Mutating a nanobody against an MBL fold metallo-hydrolase

The target, an MBL fold metallo-hydrolase from Bacteroidaceae (possibly one domain of it): MKIKKFEFNMFPVNCYVLSDETKEAVIIDAGCFYEEEKQALKRYIDSNNLTVKHLLNTHLHLDHIFGNPFLLQEYGLKAEANQADEFWLEQAPAQSRMFGFQLPEAPVPLGKYICDGDIITF

The starting nanobody: EVQLVESGGGLVQPGGSLRLSCAASGRSISTYVMGWFRQAPGQEREFVALISWNGRKIDYSDSAKGRFTISRDNAKNTVYLQMNSLKPEDTGVYFCAAITSFDGFDFYWGQGTQVTVSS

Folding the sequences together gives this model.
Amino acid sequence: MKIKKFEFNMFPVNCYVLSDETKEAVIIDAGCFYEEEKQALKRYIDSNNLTVKHLLNTHLHLDHIFGNPFLLQEYGLKAEANQADEFWLEQAPAQSRMFGFQLPEAPVPLGKYICDGDIITF
Amino acid sequence: EVQLVESGGGLVQPGGSLRLSCAASGRSISTYVMGWFRQAPGQEREFVALISWNGRKIDYSDSAKGRFTISRDNAKNTVYLQMNSLKPEDTGVYFCAAITSFDGFDFYWGQGTQVTVSS
């Protein structure tokens, strides 16, 4: 198991990329906001030939989801998170406008709900 | 719980400079992202500048880049905005904000200080 940690955005948020010798990977909290941060994450995935199986969010606050649209566009990934946090996605467009960046006016929907104690295998 | 009081606004000619201050009380700003926002009459409040809790990351709106400088002094619990080369379109009420995502994504606002750039 290899763990790559990135520190993204202004707050900042830790993003983790978990991978193993199969080249399958899980991304946790893709907070990449700046273009350089997005490209750093993309380069790591691509240069290590990783296949990302899951994009997980521990929280759906704006700073934890900045990179979710980018990962959807680049890799077709949809975030998986606790349903109790889903309401934060509805607030994200208004909050993002305060920081001068563009998110889709409609929230990017979750691909799957997860619960505390769930086991994610890849 | 954090209270923010802005000062340093006023009337200035185009091309002039102003230095805004934001004094915080009630809680230390050392764990907050701090920012300056502004609101012109009839407009939504808009982003001007942000600075991370330790000062290592700084971001500006396109209109502020190259003319404005945000800084913070955590020991004095204060945030500053140095505004140079002011233009009439910079006119508005400038608000200091303390921003946290610890328990939700929250903004704490000051009451604002008026900046007017006019001949």

The target's site includes loop residues Met10, Phe11, Tyr34, His61 and Phe101, and helical residues Leu62, Asp63, Trp88, Gln95, Met98 and Phe99. Numbering runs sequentially along each chain, not by an antibody scheme. All structures, and all verdicts on binding, are computed rather than measured. Each trial mutates the template, the best design so far. Mutated residues always belong to the binder, and the residues they touch to the target.

Trial 1. Problem: Take histidine in place of Leu50, glutamate in place of Asp59 and tyrosine in place of Phe105. In CDR2, Leu50 touches Met10 and Phe99, and Asp59 touches Tyr34; in CDR3, Phe105 lies among Phe11, Leu62, Asp63, Gln95 and Phe99. What does this do to the strength of the complex? Solution: It is predicted to weaken it, so the template stays. No reliable pose emerges, leaving no contacts to explain why.

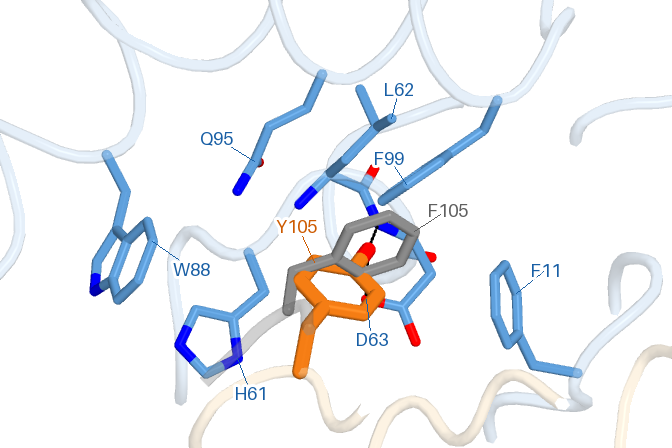
Tyrosine in place of Phe105 near target Phe11, Leu62 and Phe99, with the old side chain gray, the new one orange and target residues blue. Here and below, any dashes link polar atoms that lie close in one sampled model; the text goes by what most predictions agree on, which may be fewer bonds.

Trial 2. Problem: Put arginine in place of both Thr31, a CDR1 residue without steady contacts, and Leu50, which rests on Met10 and Phe99. Is this favourable or unfavourable for binding? Solution: Favourable, as modelled, and both mutations enter the template. Arg50 hydrogen-bonds to the Phe99 backbone and lies against target Phe101, while binder Lys57 trades Asn9 and Met10 for Tyr34 and a salt bridge with Glu36. Arg31 finds no partner, so the likelier contributor is Arg50, whose long side chain can both pack and donate hydrogen bonds.

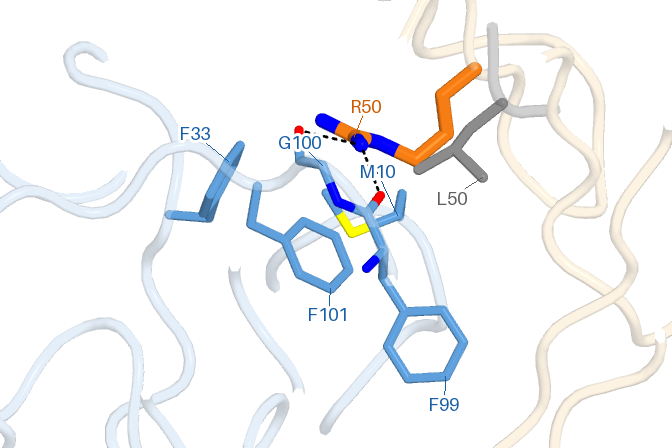
Arginine in place of Leu50, with target Met10, Phe99 and Phe101.

Trial 3. Problem: Consider valine in place of Ser52, tryptophan in place of Asp59 and lysine in place of Phe105. Ser52, in CDR2, touches Met10, Asp59 hydrogen-bonds to Tyr34, and Phe105 occupies the pocket around Phe11 and Leu62. Should affinity rise or fall? Solution: It is expected to fall sharply, and the template stands. The binder cannot be placed with confidence. A charge in that largely nonpolar pocket is one plausible cause.

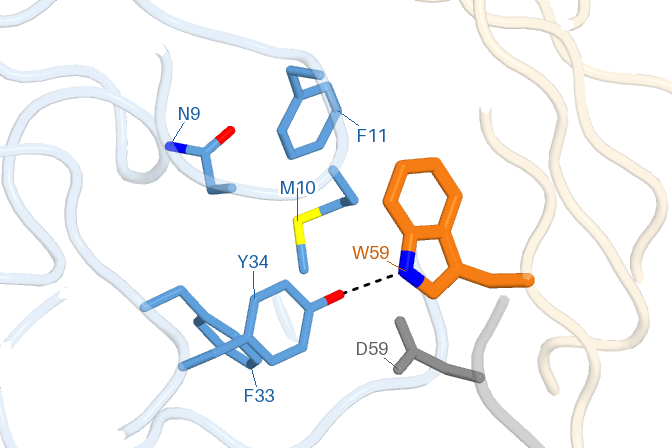
Tryptophan in place of Asp59, with target Met10, Phe33 and Tyr34.

Trial 4. Problem: Try alanine in place of Ser52, proline in place of Ser101 and valine in place of Phe107. Ser52 meets Met10; in CDR3, Ser101 hydrogen-bonds to Asp63 and Phe107 covers Met98 and Phe99. Does this variant show enhanced affinity over the template? Solution: No, predicted affinity is diminished, and nothing is kept. Ala52 retains Met10, Pro101 touches Phe11 without bonding to Asp63, and Val107 reaches only Phe99. The lost bond and reduced packing may both matter.

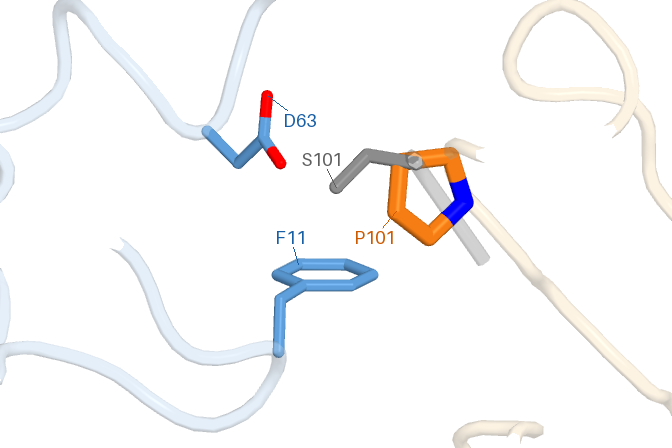
Proline in place of Ser101, with target Phe11 and Asp63.

Trial 5. Problem: Take isoleucine in place of Ser101, the partner of Asp63, and tyrosine in place of Phe107, over Met98 and Phe99. How well does the nanobody bind now? Solution: About as well as before, by prediction, and the template is unchanged. Ile101 lies against Phe11 and Asp63, and Tyr107 keeps its neighbours. Binder Trp53 gains a hydrogen bond to the Phe11 backbone, while binder Phe105 loses Phe11 and Asp63. Gains seem to offset losses, suggesting that the serine's bond is replaceable.

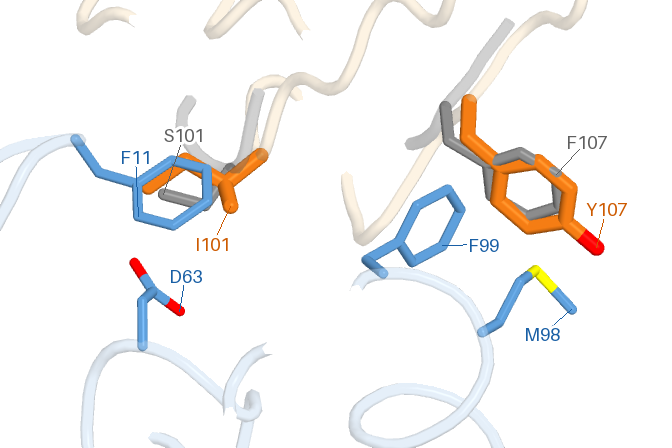
Isoleucine in place of Ser101 and tyrosine in place of Phe107, with target Phe11, Asp63, Met98 and Phe99.

Trial 6. Problem: Put leucine in place of Arg50, asparagine in place of Ser52 and leucine in place of Phe102. Arg50 holds the Phe99 backbone, Ser52 touches Met10, and Phe102, in CDR3, has no lasting contact. What happens to the strength of the complex? Solution: The modelled complex weakens, and the variant is dropped. Leu50 returns to Met10 and Phe99, Asn52 keeps Met10, and Leu102 stays unengaged. Losing the arginine's hydrogen bond is the likeliest cost.

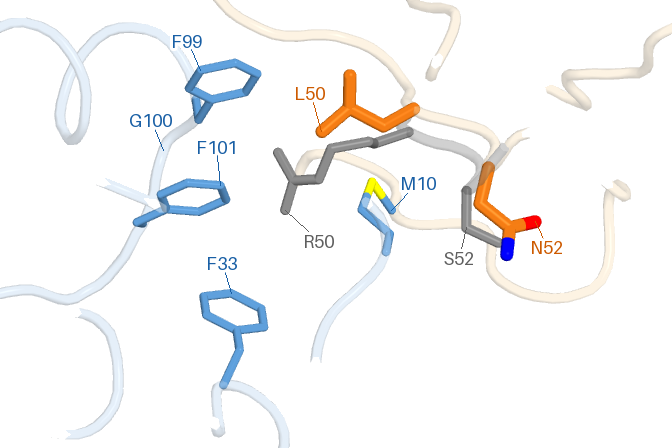
Leucine in place of Arg50 and asparagine in place of Ser52, with target Met10, Phe99 and Phe101.

Trial 7. Problem: Consider asparagine in place of Ser52, beside Met10, and tryptophan in place of Phe107, on Met98 and Phe99. Is the pair favourable or unfavourable for binding? Solution: It is computed to be favourable, and both join the template. Asn52 still touches Met10, Trp107 rests on Phe99, and binder framework residue Trp109 picks up Met98. The larger ring may help cover this hydrophobic patch, though neither mutation is tested alone.

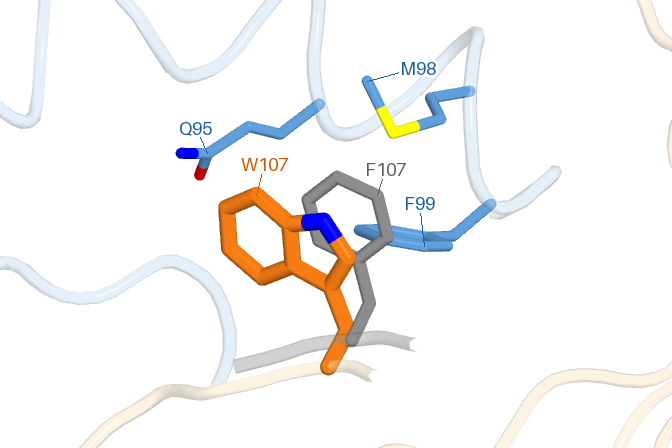
Tryptophan in place of Phe107, with target Gln95, Met98 and Phe99.

Trial 8. Problem: Try leucine in place of Arg50, arginine in place of Phe102 and phenylalanine in place of Trp107. Arg50 now bonds to the backbone of Phe99 and Gly100, Phe102 lacks a partner, and Trp107 touches Phe99. Is this affinity-enhancing or affinity-reducing? Solution: It is expected to be strongly reducing, so the template remains. Leu50 touches target Met10, Phe99 and Phe101, Phe107 covers Met98 and Phe99, and Arg102 holds nothing. Nonpolar packing apparently does not replace the backbone bonds.

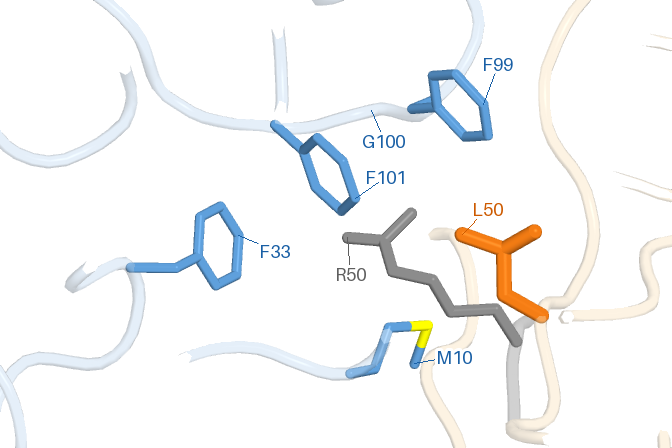
Leucine in place of Arg50, with target Phe99, Gly100 and Phe101.

Trial 9. Problem: Take methionine in place of Arg50, which grips the target backbone, and tryptophan in place of Thr100, a CDR3 residue without steady contacts. Is affinity enhanced over the template? Solution: No, it is predicted to be greatly diminished, and neither is kept. No dependable pose results. Methionine cannot donate arginine's hydrogen bonds, although the bulky tryptophan could also disturb CDR3.

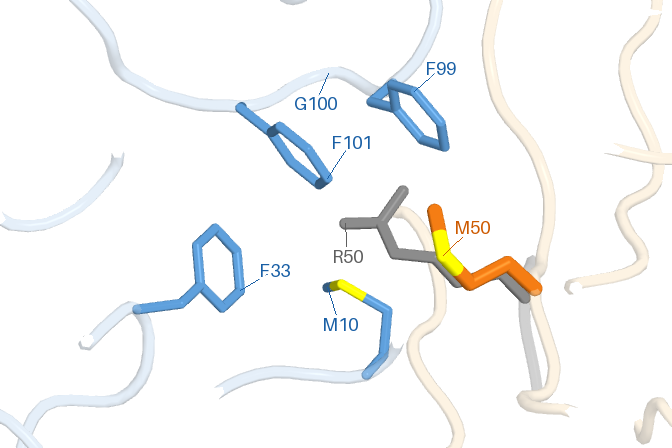
Methionine in place of Arg50, with target Phe99, Gly100 and Phe101.

Trial 10. Problem: Put glutamate in place of Asn52, against Met10, and lysine in place of Ser101, bonded to Asp63. How well does this variant bind? Solution: Far less well, according to the prediction, and the template stands. Lysine might seem a natural partner for Asp63, but there is no trustworthy pose to support a salt bridge. Either long, charged side chain may fit poorly.

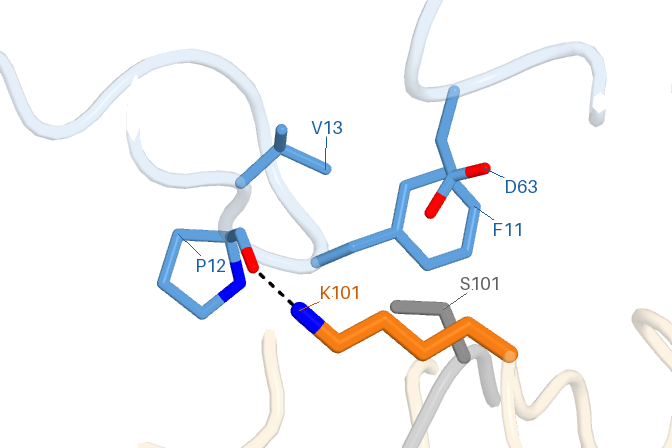
Lysine in place of Ser101, with target Phe11, Pro12 and Asp63.

Trial 11. Problem: Consider methionine in place of Arg50, bonded to Phe99 and Gly100, and isoleucine in place of Asn52, beside Met10. What does this do to the complex? Solution: It is predicted to weaken it greatly, and both are discarded. The binder's position is again uncertain. Methionine is shared with trial 9, which points toward the loss of Arg50 without clearing isoleucine.

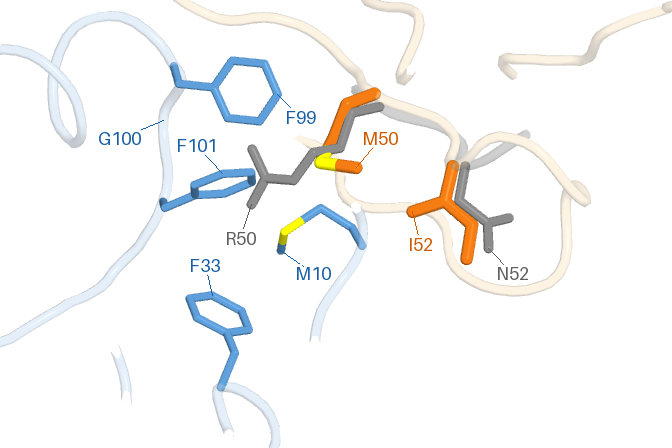
Methionine in place of Arg50 and isoleucine in place of Asn52, with target Met10, Phe99 and Gly100.

Trial 12. Problem: Try serine in place of Asp59, the partner of Tyr34, and isoleucine in place of Phe105, which contacts Phe11, His61, Leu62, Asp63 and Phe99. Is this favourable or unfavourable? Solution: Very unfavourable for modelled binding, so the template is retained. No convincing pose appears. Isoleucine is hydrophobic but may not fill the pocket as a flat ring does, and serine may fall short of Tyr34.

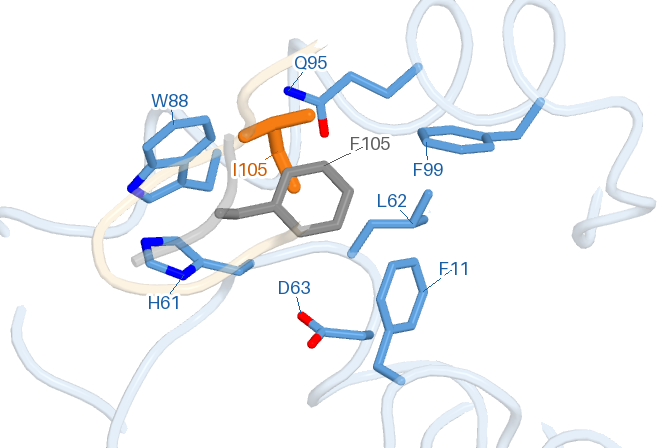
Isoleucine in place of Phe105, with target Phe11, His61, Leu62 and Phe99.

Trial 13. Problem: Take tryptophan in place of Asn52, alanine in place of Ser101 and leucine in place of Phe105. The old residues engage Met10, Asp63 and the Leu62 pocket, respectively. Is this affinity-enhancing or affinity-reducing? Solution: It is expected to be heavily reducing, and nothing carries forward. The binder docks differently: Trp52 spreads over target Met10, Phe11, Phe99 and Phe101, Ala101 meets Phe11 and Phe99, and Leu105 moves to Phe87, Trp88 and Gln91. Added bulk in CDR2 and a smaller CDR3 anchor may together displace it.

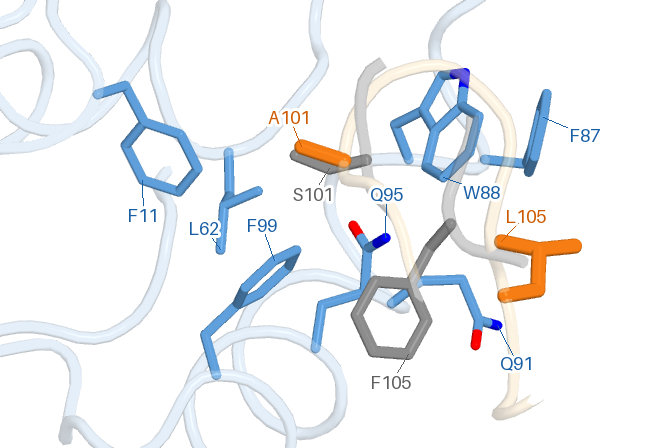
Leucine in place of Phe105 and alanine in place of Ser101, with target Phe11, Phe87, Trp88 and Gln91, and the old binder laid onto the new pose.

Trial 14. Problem: Put aspartate in place of Asn54, arginine in place of Phe102 and tryptophan in place of Phe105. Neither Asn54, in CDR2, nor Phe102 has a steady partner, while Phe105 sits in the Leu62 pocket. Does this enhance affinity over the template? Solution: Yes, predicted affinity is enhanced, and all three are adopted. Trp105 keeps Phe11, His61, Leu62 and Asp63, exchanges Phe99 for Trp88, and hydrogen-bonds to Gln95; binder Trp107 gains Gln95 and Met98. Asp54 and Arg102 remain unengaged, so the indole, with its broad face and NH donor, is the probable but unproven cause.

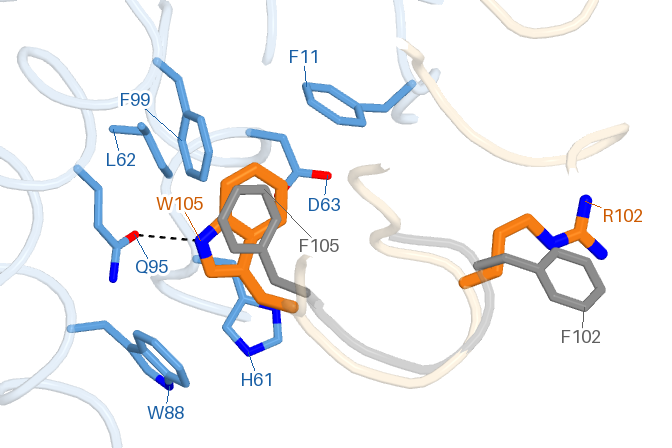
Tryptophan in place of Phe105 and arginine in place of Phe102, with target Leu62, Trp88 and Gln95.

Trial 15. Problem: Consider isoleucine in place of each of Asp59, Ser101 and Trp105, which hydrogen-bond to Tyr34, Asp63 and Gln95, respectively. How well does the nanobody bind afterwards? Solution: Much less well, as computed, and the template stays. The pose is unresolved, and isoleucine's side chain can make none of those bonds. Since Ile101 is tolerated in trial 5, suspicion falls mainly on the other two.

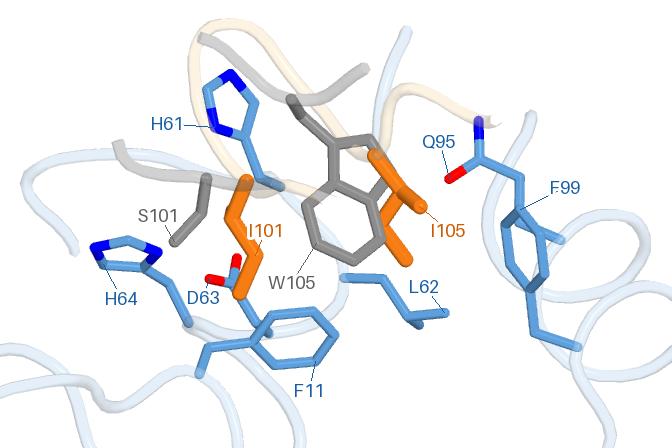
Isoleucine in place of Trp105 and Ser101, with target Leu62, Asp63 and Gln95, and the variant laid onto the earlier design's pose.

Trial 16. Problem: Try leucine in place of Arg50, serine in place of Asp59 and aspartate in place of Ser101. The old residues bond to the Phe99 backbone, Tyr34 and Asp63, respectively. What becomes of the strength of the complex? Solution: It drops steeply in the prediction, and the variant is set aside. Leu50 packs without the backbone bond, and Ser59 loses Tyr34. Asp101 bonds to His61 and His64 but sits close to Asp63, so repulsion between like charges probably adds to the losses.

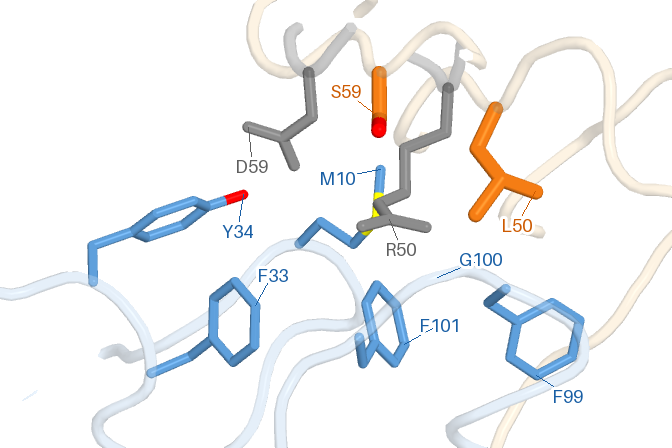
Leucine in place of Arg50 and serine in place of Asp59, with target Tyr34, Phe99 and Phe101.

Trial 17. Problem: Take phenylalanine in place of Val33, a CDR1 residue on Met10 and Phe11, and arginine in place of Asn52, also on Met10. Is this favourable or unfavourable for binding? Solution: It is predicted to be highly unfavourable, and the template holds. Phe33 keeps both neighbours and Arg52 bonds to the Met10 backbone, but the pose shifts: binder Ile99 leaves Phe11, and binder Ser101 loses its bond to Asp63. The larger side chains may crowd the Met10 loop.

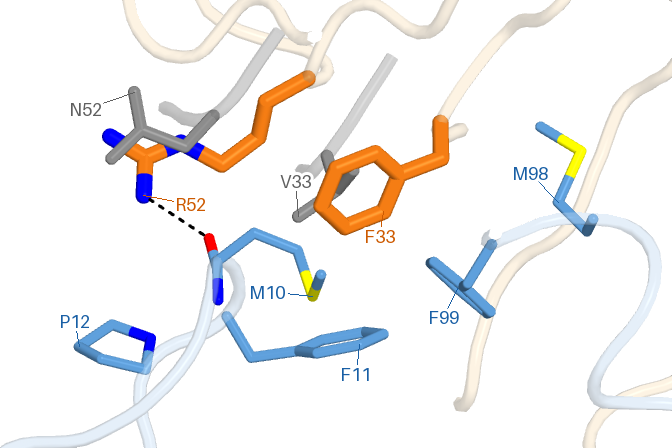
Phenylalanine in place of Val33 and arginine in place of Asn52, with target Met10, Phe11 and Pro12.

The best design is that of trial 14, carrying Arg31, Arg50, Asn52, Asp54, Arg102, Trp105 and Trp107. It is predicted to bind far better than the starting nanobody, with a confidently modelled interface.

Its sequence: EVQLVESGGGLVQPGGSLRLSCAASGRSISRYVMGWFRQAPGQEREFVARINWDGRKIDYSDSAKGRFTISRDNAKNTVYLQMNSLKPEDTGVYFCAAITSRDGWDWYWGQGTQVTVSS

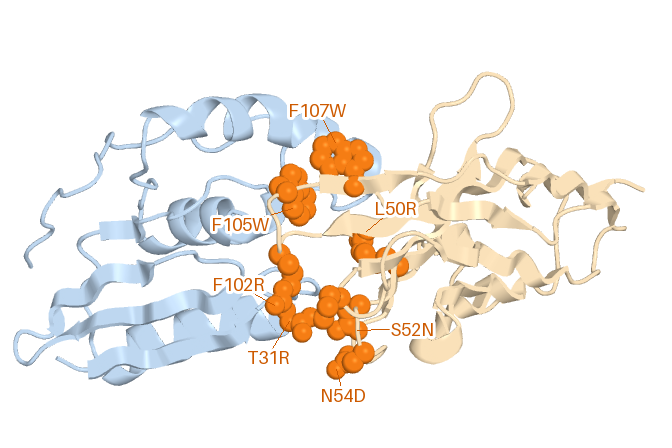
The whole final complex, target pale blue and binder pale orange, with side chains that differ from the start as orange spheres.

What, then, does this target want from a binder? The predictions favour large aromatic side chains in CDR3: Trp105 between target Phe11, Leu62 and Trp88, bonding to Gln95, and Trp107, with framework Trp109, over target Met98 and Phe99. They also favour polar partners around that core, above all binder Arg50 for the target's Phe99 backbone, along with Asp59 for target Tyr34 and, less strictly, Ser101 for target Asp63. Binder Val33, Asn52 and Ile99 offer modest bulk against the target's Met10 and Phe11 loop, and binder Lys57 pairs with target Glu37. Binder Arg31, Asp54 and Arg102 make no steady contact, so their value is unknown.

The predictions disfavour variants that remove Arg50 or Asp59, put a non-aromatic residue at binder position 105, add bulk at 33 or 52, or place a charge at 101. Because every trial combines mutations, each of these preferences remains an inference.